# A two-helix minibinder for an Ig-like domain-containing protein

A proline, the first of an adjacent pair, lay in a surface loop of the target, an Ig-like domain-containing protein. Both helices of a 68-residue minibinder met its ring. All structures and effects described here were predicted by computer, and none was confirmed by experiment.

Target sequence: MTCRLWIIQILTLFLCHKDVWCLKSVILTLEPAVVQRYHYCTLMCNYDLEGAPLYTVKWYRGLHEFYRYTPNEYPNTKIFPIGGITVDVNHSNSTQVVLRNVEFNLSGNFSCEVTTEEGFSTGYDTKTMLVVQLPEEPPTISVSSEPLDYGDVLRANCSSPPSRPPATLKFILNNRTVAKSETIITKKSQEMLWSDLYLELPLSEVHFNGGRLILRCEAQIADMYLEYAELRLDSVRDPVPERVSAVDRASRILDLTLVQWIIIIATILQNS

Starting binder: NEKERRIEMYRKMLENLEELIQYLINMLRQMKKNGASSEDIQIILKMLINAMKEHQEILMKLIIEEAQ

Predicted complex (target, then binder):
Amino acid sequence: MTCRLWIIQILTLFLCHKDVWCLKSVILTLEPAVVQRYHYCTLMCNYDLEGAPLYTVKWYRGLHEFYRYTPNEYPNTKIFPIGGITVDVNHSNSTQVVLRNVEFNLSGNFSCEVTTEEGFSTGYDTKTMLVVQLPEEPPTISVSSEPLDYGDVLRANCSSPPSRPPATLKFILNNRTVAKSETIITKKSQEMLWSDLYLELPLSEVHFNGGRLILRCEAQIADMYLEYAELRLDSVRDPVPERVSAVDRASRILDLTLVQWIIIIATILQNS
Amino acid sequence: NEKERRIEMYRKMLENLEELIQYLINMLRQMKKNGASSEDIQIILKMLINAMKEHQEILMKLIIEEAQ
């Protein structure tokens, strides 16, 4: 039994090696994946044909093709109209498509599909675009009292400017995450929201690094937008501490109930 | 096999949307916990509904392909 499995595995590897036109991984990259509304996004499709001739590259929004490159056709580029998509033809080619003036309805899947001419080997990749209104500035940190020493309570607030969606905030003290929650306080200007995070941390010796306190706040939207502020706090054990701007708001927290849609996905994973 | 490739593509698209949907649900839950107004919740809820509509469209295509 074991010997037959090894022979089959070895033969499979040899057969794969004989297929010179094995399409290596197709990688779609969105630059940026978190896109400011009305700005542009570049959809880069990277592929290695390993000597196989290219048949076509297709670009999709969800299930709908909107851009195609076919080197053996004239014209070699075709655009298929989809509502809300504006292709910048002058900056689009066989490996990238530029979308301009993106709107919120473009949040969702984008895909590229690569097909080789011989054997019609097909690879694809898909990524999610998120269209947002980003914060105009990095977050700001304020600290209520300095200087700080062992046994003192560090009280700080981090505030991210208005955005859509609001940023998720995290406090890091000397490379150690010390608070990881968002407080969302609404400031309605053109349907934008801003975030606060409050930190109250009793200090001990483990929080200091060589007598220093370096407090960082990170603001994140989805997986791609990340900005931060960093302060060297005034410590009695540190000879030259930095100072921090005051924050004008304390957090308020209430429990809310969300309206839920029922999604039944289990049958998809089991059906074949 | 072209059918099997489409099914795999649909599954990946659904996984991507499920991640986005989960992100938005977590955001709404935190907004509710933190006392956001119903107007503010509706801003994020619109994003969630749009992602769920795309998810349903792709799910229907997958079910049809697998029923073959």
């Amino acid at each position: 039994m074991t010997c037959r499995l090894w022979i089959i595995q070895i033969l499979t590897l040899f057969l794969c090696h004989k297929d010179v036109w094995c399409l290596k991984s197709v990688i779609l990259t969105l630059e940026p994946a978190v896109v400011q509304r009305y700005h542009y996004c570049t959809l880069m499709c990277n592929y290695d044909l390993e000597g196989a001739p290219l048949y076509t590259v297709k670009w999709y929004r969800g299930l709908h093709e909107f851009y195609r490159y076919t080197p053996n056709e004239y014209p070699n580029t075709k655009i298929f109209p989809i509502g809300g998509i504006t292709v910048d033809v002058n900056h689009s080619n066989s490996t990238q498509v530029v979308l301009r003036n993106v709107e919120f309805n473009l949040s969702g899947n984008f895909s590229c599909e690569v097909t080789t001419e011989e054997g019609f080997s097909t690879g694809y990749d898909t990524k999610t675009m998120l269209v947002v209104q980003l914060p105009e500035e990095p977050p700001t940190i304020s600290v209520s009292s300095e200087p700080l020493d062992y046994g003192d309570v560090l009280r700080a607030n981090c505030s991210s400017p208005p955005s859509r969606p609001p940023a998720t905030l995290k406090f890091i003290l000397n490379n150690r995450t010390v608070a990881k929650s968002e407080t969302i306080i609404t400031k309605k200007s053109q349907e934008m929201l801003w975030s606060d995070l409050y930190l109250e941390l009793p200090l001990s010796e483990v929080h200091f690094n060589g007598g220093r306190l370096i407090l960082r706040c990170e603001a994140q939207i989805a997986d791609m937008y990340l900005e931060y502020a960093e302060l060297r706090l005034d410590s009695v054990r540190d000879p030259v501490p930095e100072r921090v701007s005051a924050v004008d708001r304390a957090s308020r927290i209430l429990d809310l109930t969300l309206v839920q849609w029922i999604i039944i996905i289990a049958t998809i994973l089991q059906n074949s | 096999n072209e059918k099997e490739r489409r099914i795999e593509m649909y599954r990946k698209m659904l996984e991507n949307l499920e991640e986005l949907i989960q992100y938005l649900i977590n955001m709404l839950r935190q907004m509710k916990k933190n006392g956001a107004s119903s107007e503010d919740i509706q801003i994020i809820l619109k994003m969630l509904i749009n992602a769920m509509k795309e998810h349903q469209e792709i799910l229907m295509k997958l079910i049809i392909e697998e029923a073959q």

Each mutant was made from, and compared with, the template, meaning the best design up to that point. Residues belong to the binder unless assigned to the target.

## The end of helix 1 and the target's strands

In this model, tryptophan in place of both Asn34 and Leu59 appeared to leave the binder far worse at binding. Asn34, in helix 1, had hydrogen-bonded to the backbone of target Glu182 and rested against target Thr183, whereas Leu59 had no lasting contact. The mutant could not be placed reliably. A bulky indole may have crowded the target loop, but the two substitutions were not separated.

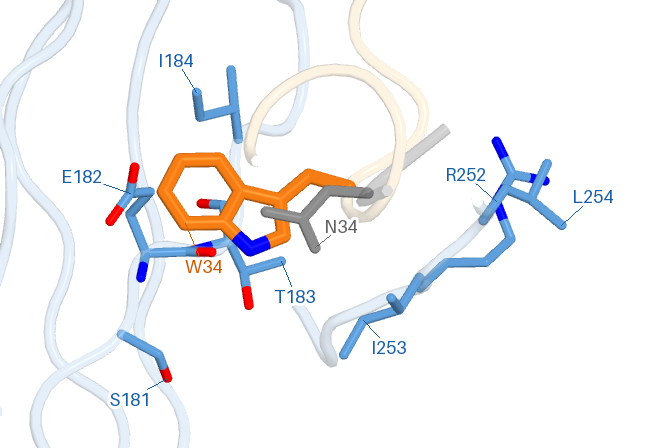
Tryptophan in place of Asn34, overlaid on the template's pose near target Glu182 and Thr183, with the old side chain gray, the new one orange and target residues blue. In every panel, a dashed line is a polar contact in that particular model; the text counts only contacts that most of the models share.

Our model estimated that aspartate in place of Glu54 greatly diminished binding. From helix 2, the glutamate had formed a salt bridge with target Arg61 and hydrogen-bonded to the side chain and backbone of target Asn109. No dependable arrangement emerged for the mutant. Aspartate keeps the charge but is one methylene shorter, which suggested that reach mattered here.

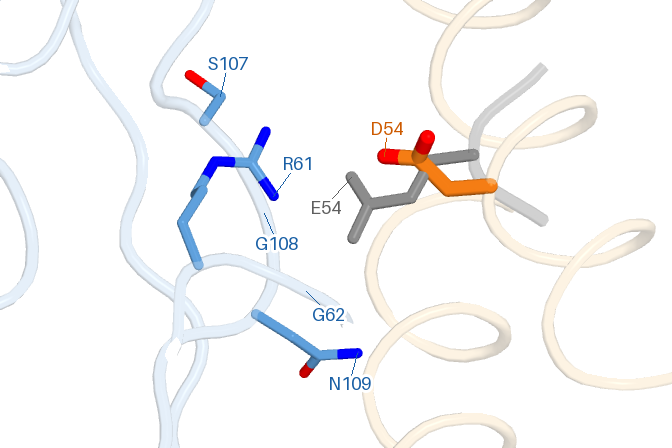
Aspartate in place of Glu54, with target Arg61 and Asn109.

The predicted effect of glutamate in place of Arg5, valine in place of Arg11, phenylalanine in place of Glu18 and aspartate in place of Glu66 was unfavorable. Only position 5 had steadily touched the target. Its arginine had donated a hydrogen bond to the backbone of target Thr122, while the glutamate lay against target Tyr124 in a shifted complex. A carboxylate cannot act as that donor, although the other substitutions may have contributed.

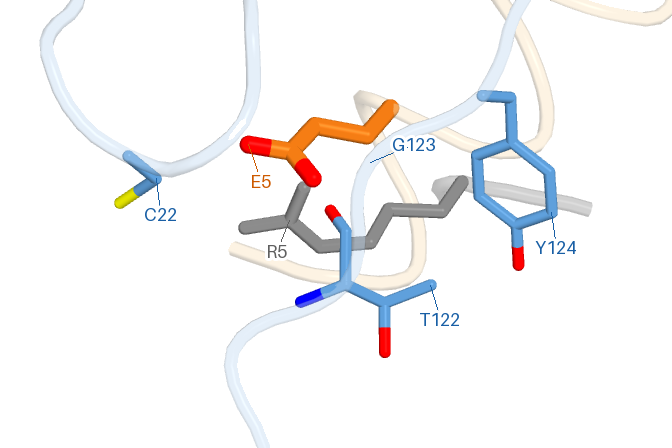
Glutamate in place of Arg5, with target Thr122 and Tyr124.

With methionine in place of Asn34, threonine in place of Ile49, lysine in place of Glu54 and phenylalanine in place of Leu62, the complex was predicted to form far less readily. Its geometry was uncertain. Positions 49 and 62 had made no steady contact, but methionine removed the amide that bonded to target Glu182, and lysine put a positive charge where an acid had paired with target Arg61. Repulsion was a plausible, though untested, cause.

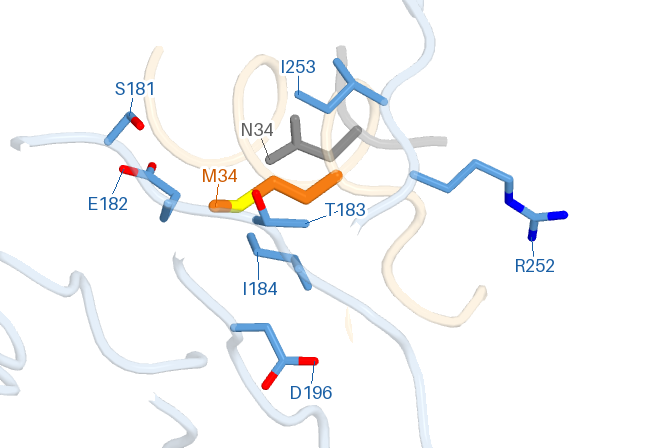
Methionine in place of Asn34, overlaid on the template's pose near target Glu182, Thr183 and Ile184.

## The start of helix 2 and the proline pair

Glutamine in place of Glu39 appeared, in the model, to weaken binding. The glutamate had lain against target Lys188 in a salt bridge. The neutral amide kept no steady contact, and Glu54 also lost its bond to the side chain of target Asn109. Since the two side chains are similar in size, charge was the likely difference.

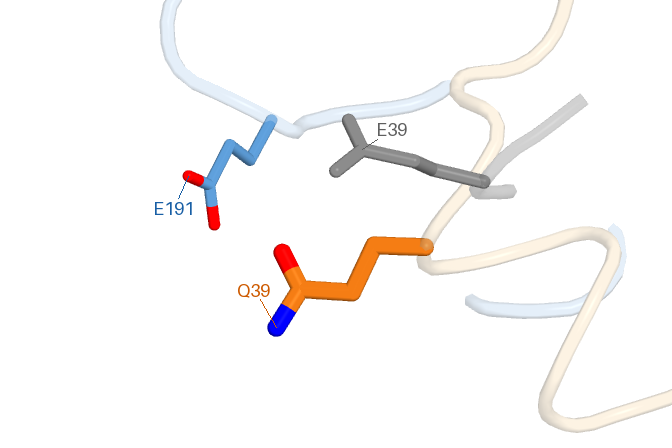
Glutamine in place of Glu39, with the old binder overlaid on the new pose near target Glu191.

The model estimated that asparagine in place of Asp40 sharply reduced binding. The aspartate had hydrogen-bonded to target Thr186 and nestled against it and target Leu193. The mutant found no reliable position. Asparagine can also hydrogen-bond, so the site, close to target Lys187 and Lys188, seemed to prefer a negative charge.

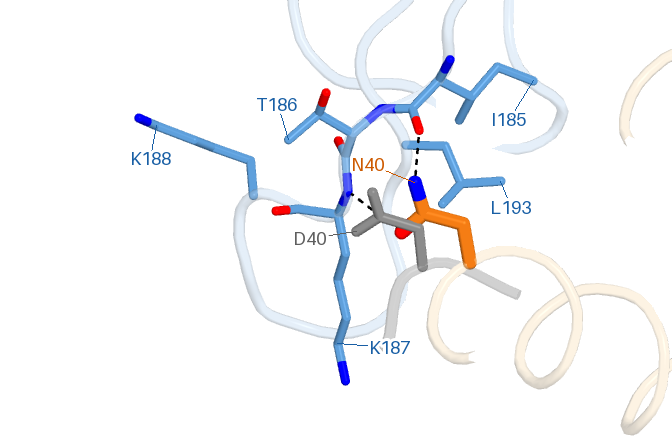
Asparagine in place of Asp40, with target Thr186, Lys187, Lys188 and Leu193.

The computed effect of phenylalanine in place of Tyr23, methionine in place of Lys32, glutamine in place of Glu39 and arginine in place of Ile44 was strongly unfavorable. No trustworthy complex resulted. Tyr23 had covered target Pro165 and Ala222 and bonded to the latter's backbone, which phenylalanine's side chain cannot do. Arginine brought charge to where Ile44 had met the nonpolar target Pro165 and Leu193, while Lys32 had lacked a steady partner. Only the Glu39 substitution had been tested alone, with a smaller loss.

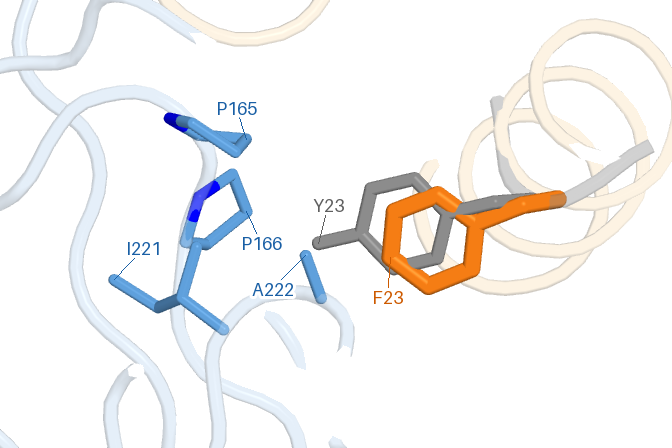
Phenylalanine in place of Tyr23, overlaid on the template's pose near target Pro165, Pro166 and Ala222.

With serine in place of Asn34, glutamate in place of Asp40, valine in place of Ile44 and threonine in place of Ile58, the complex was predicted to form more readily. Ser34 stayed against target Thr183 and now bonded to the backbone of target Ile184 instead of Glu182. Glu40 retained the aspartate's contacts and also reached the backbone of target Lys187. Val44 only grazed target Pro166 and Leu193, Thr58 loosened the contact with target Leu63, and Glu54 lost its bond to the side chain of target Asn109. The new backbone bonds may have outweighed these losses. This mutant became the template, with all four substitutions.

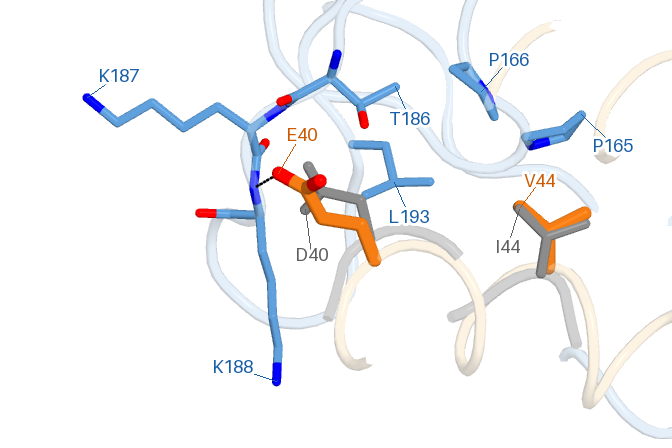
Glutamate in place of Asp40 and valine in place of Ile44, with target Pro165, Pro166, Thr186, Lys187 and Leu193.

## The face of helix 1 and position 40

In the model, histidine in place of Arg6, glutamine in place of Tyr10, tyrosine in place of Lys12 and phenylalanine in place of Tyr23 appeared to leave binding much weaker. Arg6 had rested on target Tyr124, Tyr10 on target Leu63, and Tyr23 on target Pro165 and Ala222. Lys12 had touched target Thr126 and formed a salt bridge with target Asp125. The mutant's placement was unresolved, and losing that charge or the aromatic cover over the leucine were only candidate explanations.

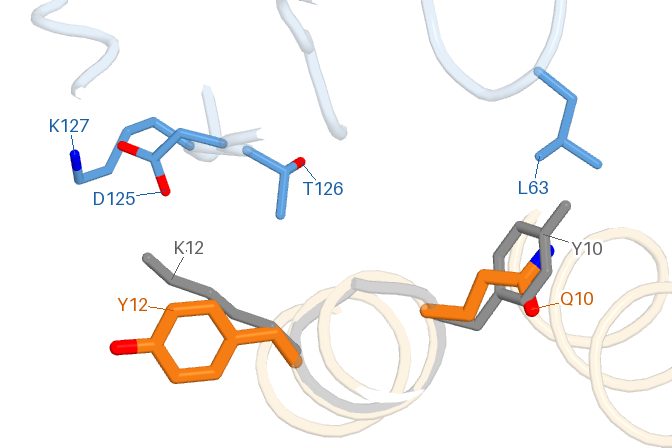
Tyrosine in place of Lys12 and glutamine in place of Tyr10, overlaid on the template's pose near target Leu63, Asp125 and Thr126.

Our model estimated that histidine in place of Arg5, aspartate in place of Asn16, arginine in place of Glu40 and leucine in place of Met47 greatly diminished binding. The binder settled in a different orientation. His5 lost the bond to target Thr122, and Asp16 exchanged target Asn109 for a salt bridge with target Lys187. Arg40 left target Thr186 for target Trp194 and Asp196, while Leu47 left target Pro165 and merely brushed target Glu191 and Leu193. The new salt bridges evidently did not compensate for the original fit.

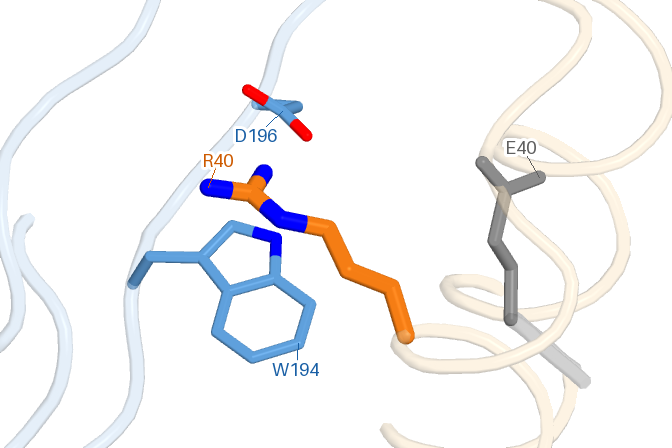
Arginine in place of Glu40, with the old binder overlaid on the new pose near target Trp194 and Asp196.

Lysine in place of Tyr23 had an unfavorable predicted effect on binding. Unlike the tyrosine ring on target Pro165 and Ala222, lysine held no steady contact. The binder shifted: Arg5 and Glu40 gained packing against target Thr122 and Pro166, respectively, but Met27 left target Pro166, Ile43 left target Glu191, and Glu40 lost its bond to target Lys187. A flexible, charged chain probably suited this nonpolar patch poorly.

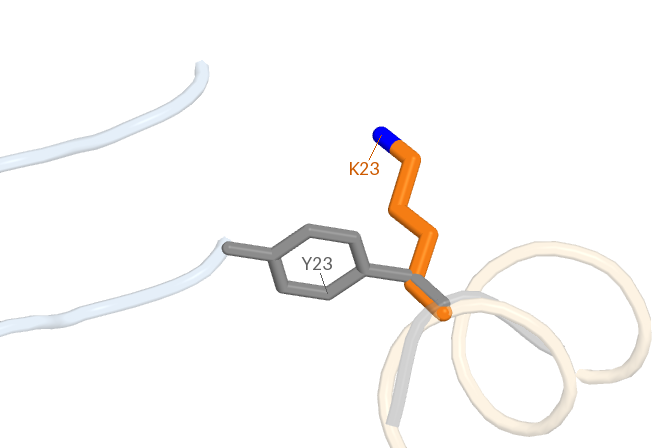
Lysine in place of Tyr23, with the old binder overlaid on the new pose and no target residue close enough to draw.

With aspartate back in place of Glu40, the complex was predicted to form less readily. The shorter acid gave up target Thr186, Lys187 and Leu193 for a salt bridge with target Arg164. Ile43 lost target Leu193 and Met47 moved from target Pro165 to Phe104, although Glu54 regained the side chain of target Asn109. This reversal isolated a benefit of glutamate in this template, probably owed to its reach.

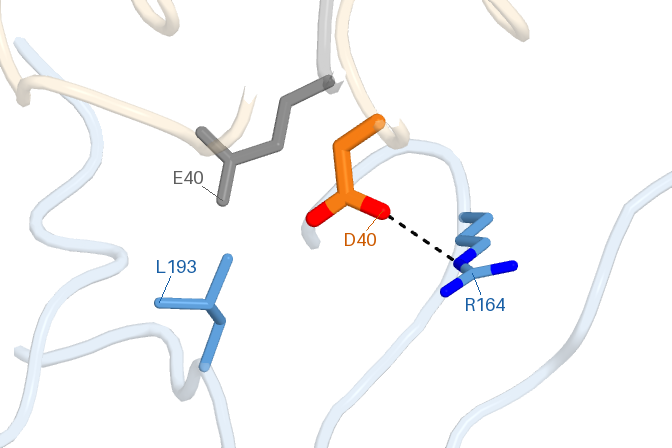
Aspartate in place of Glu40, with the old binder overlaid on the new pose near target Arg164 and Leu193.

## The strand around target Tyr124

In this model, lysine in place of Arg5 and glutamate in place of Lys61 appeared to leave the binder better at binding. Lys5 preserved the bond to the backbone of target Thr122 and added packing against target Tyr124. Position 61 touched target Leu63 with either charge, and Glu40 lost its bond to target Lys187. The added packing may have helped, but neither substitution was tested alone. Both passed into the new template.

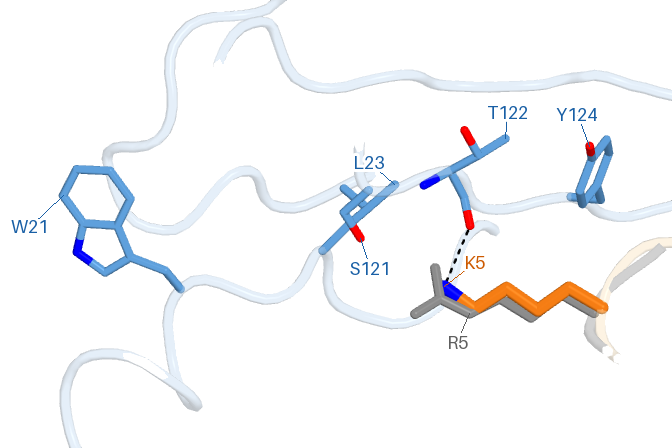
Lysine in place of Arg5, with target Ser121, Thr122 and Tyr124.

The model estimated that glutamate in place of Lys5, lysine in place of Asn16, arginine in place of Leu17 and isoleucine in place of Met47 severely reduced binding. No convincing complex was obtained. Glutamate again removed the donor for target Thr122. Positive charges replaced Asn16, which had bonded to target Asn109, and Leu17, which had grazed it, while a branched side chain replaced the flexible methionine on target Pro165. Any of these could have been responsible.

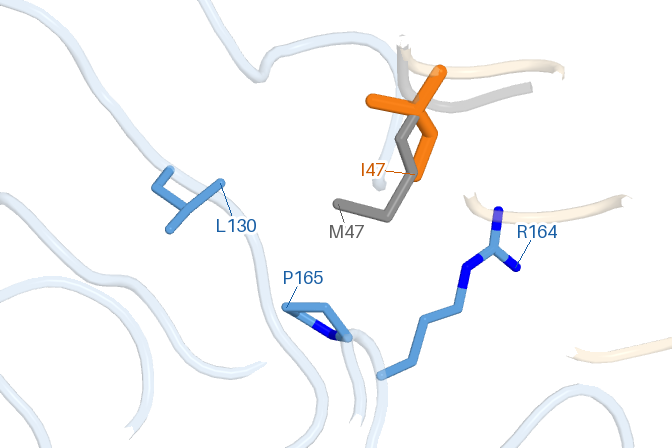
Isoleucine in place of Met47, overlaid on the template's pose near target Arg164 and Pro165.

The computed effect of histidine in place of Met9 was favorable. Methionine had lain against target Tyr124, whereas histidine met both that residue and target Thr126. A flat, polar ring plausibly suited these aromatic and hydroxyl-bearing neighbors, and the substitution was kept.

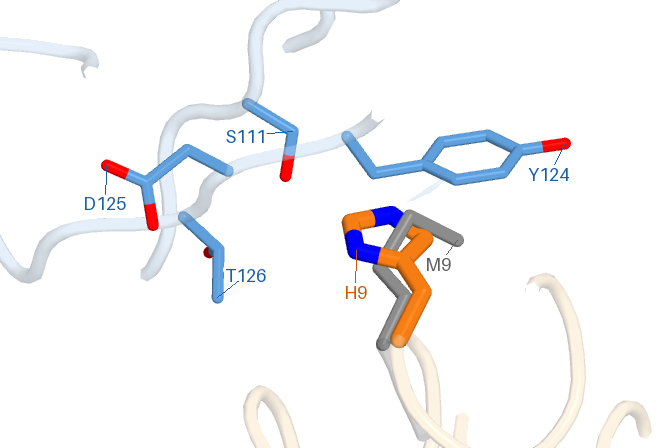
Histidine in place of Met9, with target Tyr124 and Thr126.

## The interface as a whole

The His9 mutant was the best design overall, with a confidently modelled interface and far better predicted binding than the start. It carried Lys5, His9, Ser34, Glu40, Val44, Thr58 and Glu61.

Final binder: NEKEKRIEHYRKMLENLEELIQYLINMLRQMKKSGASSEEIQIVLKMLINAMKEHQETLMELIIEEAQ

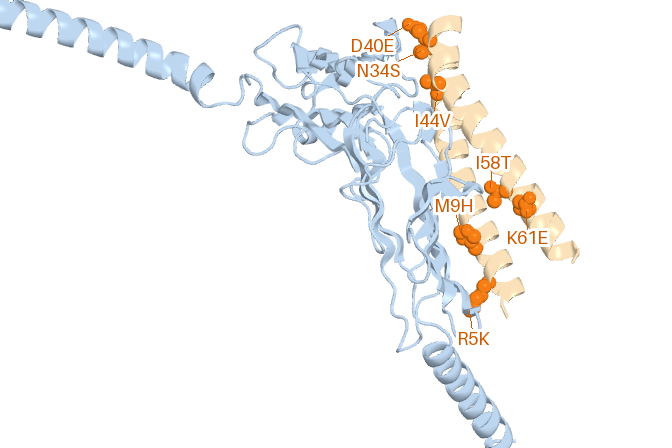
The final complex, with the target pale blue, the binder pale orange and side chains that differ from the start as orange spheres.

The predictions favored acids at three binder positions: glutamate at 54 for target Arg61 and Asn109, glutamate at 39 for target Lys188, and glutamate at 40 for target Thr186 and the nearby backbone. They also favored tyrosine at 23 against target Ala222 and histidine at 9 across target Tyr124 and Thr126.

Support was less direct for a long, positive hydrogen-bond donor at 5, facing target Thr122, and a small polar residue at 34, beside target Ile184. The same held for the retained contacts: Tyr10 on target Leu63, Met13 and Asn16 at target Asn109, and Met27 and Met47 over the proline pair.

The predictions argued against shortening the acids at 40 or 54, neutralizing those at 39 or 40, and placing lysine at 23. On the weaker evidence of combined substitutions, they also discouraged bulk at 34, an acid at 5, and positive charge at 40, 44 or 54.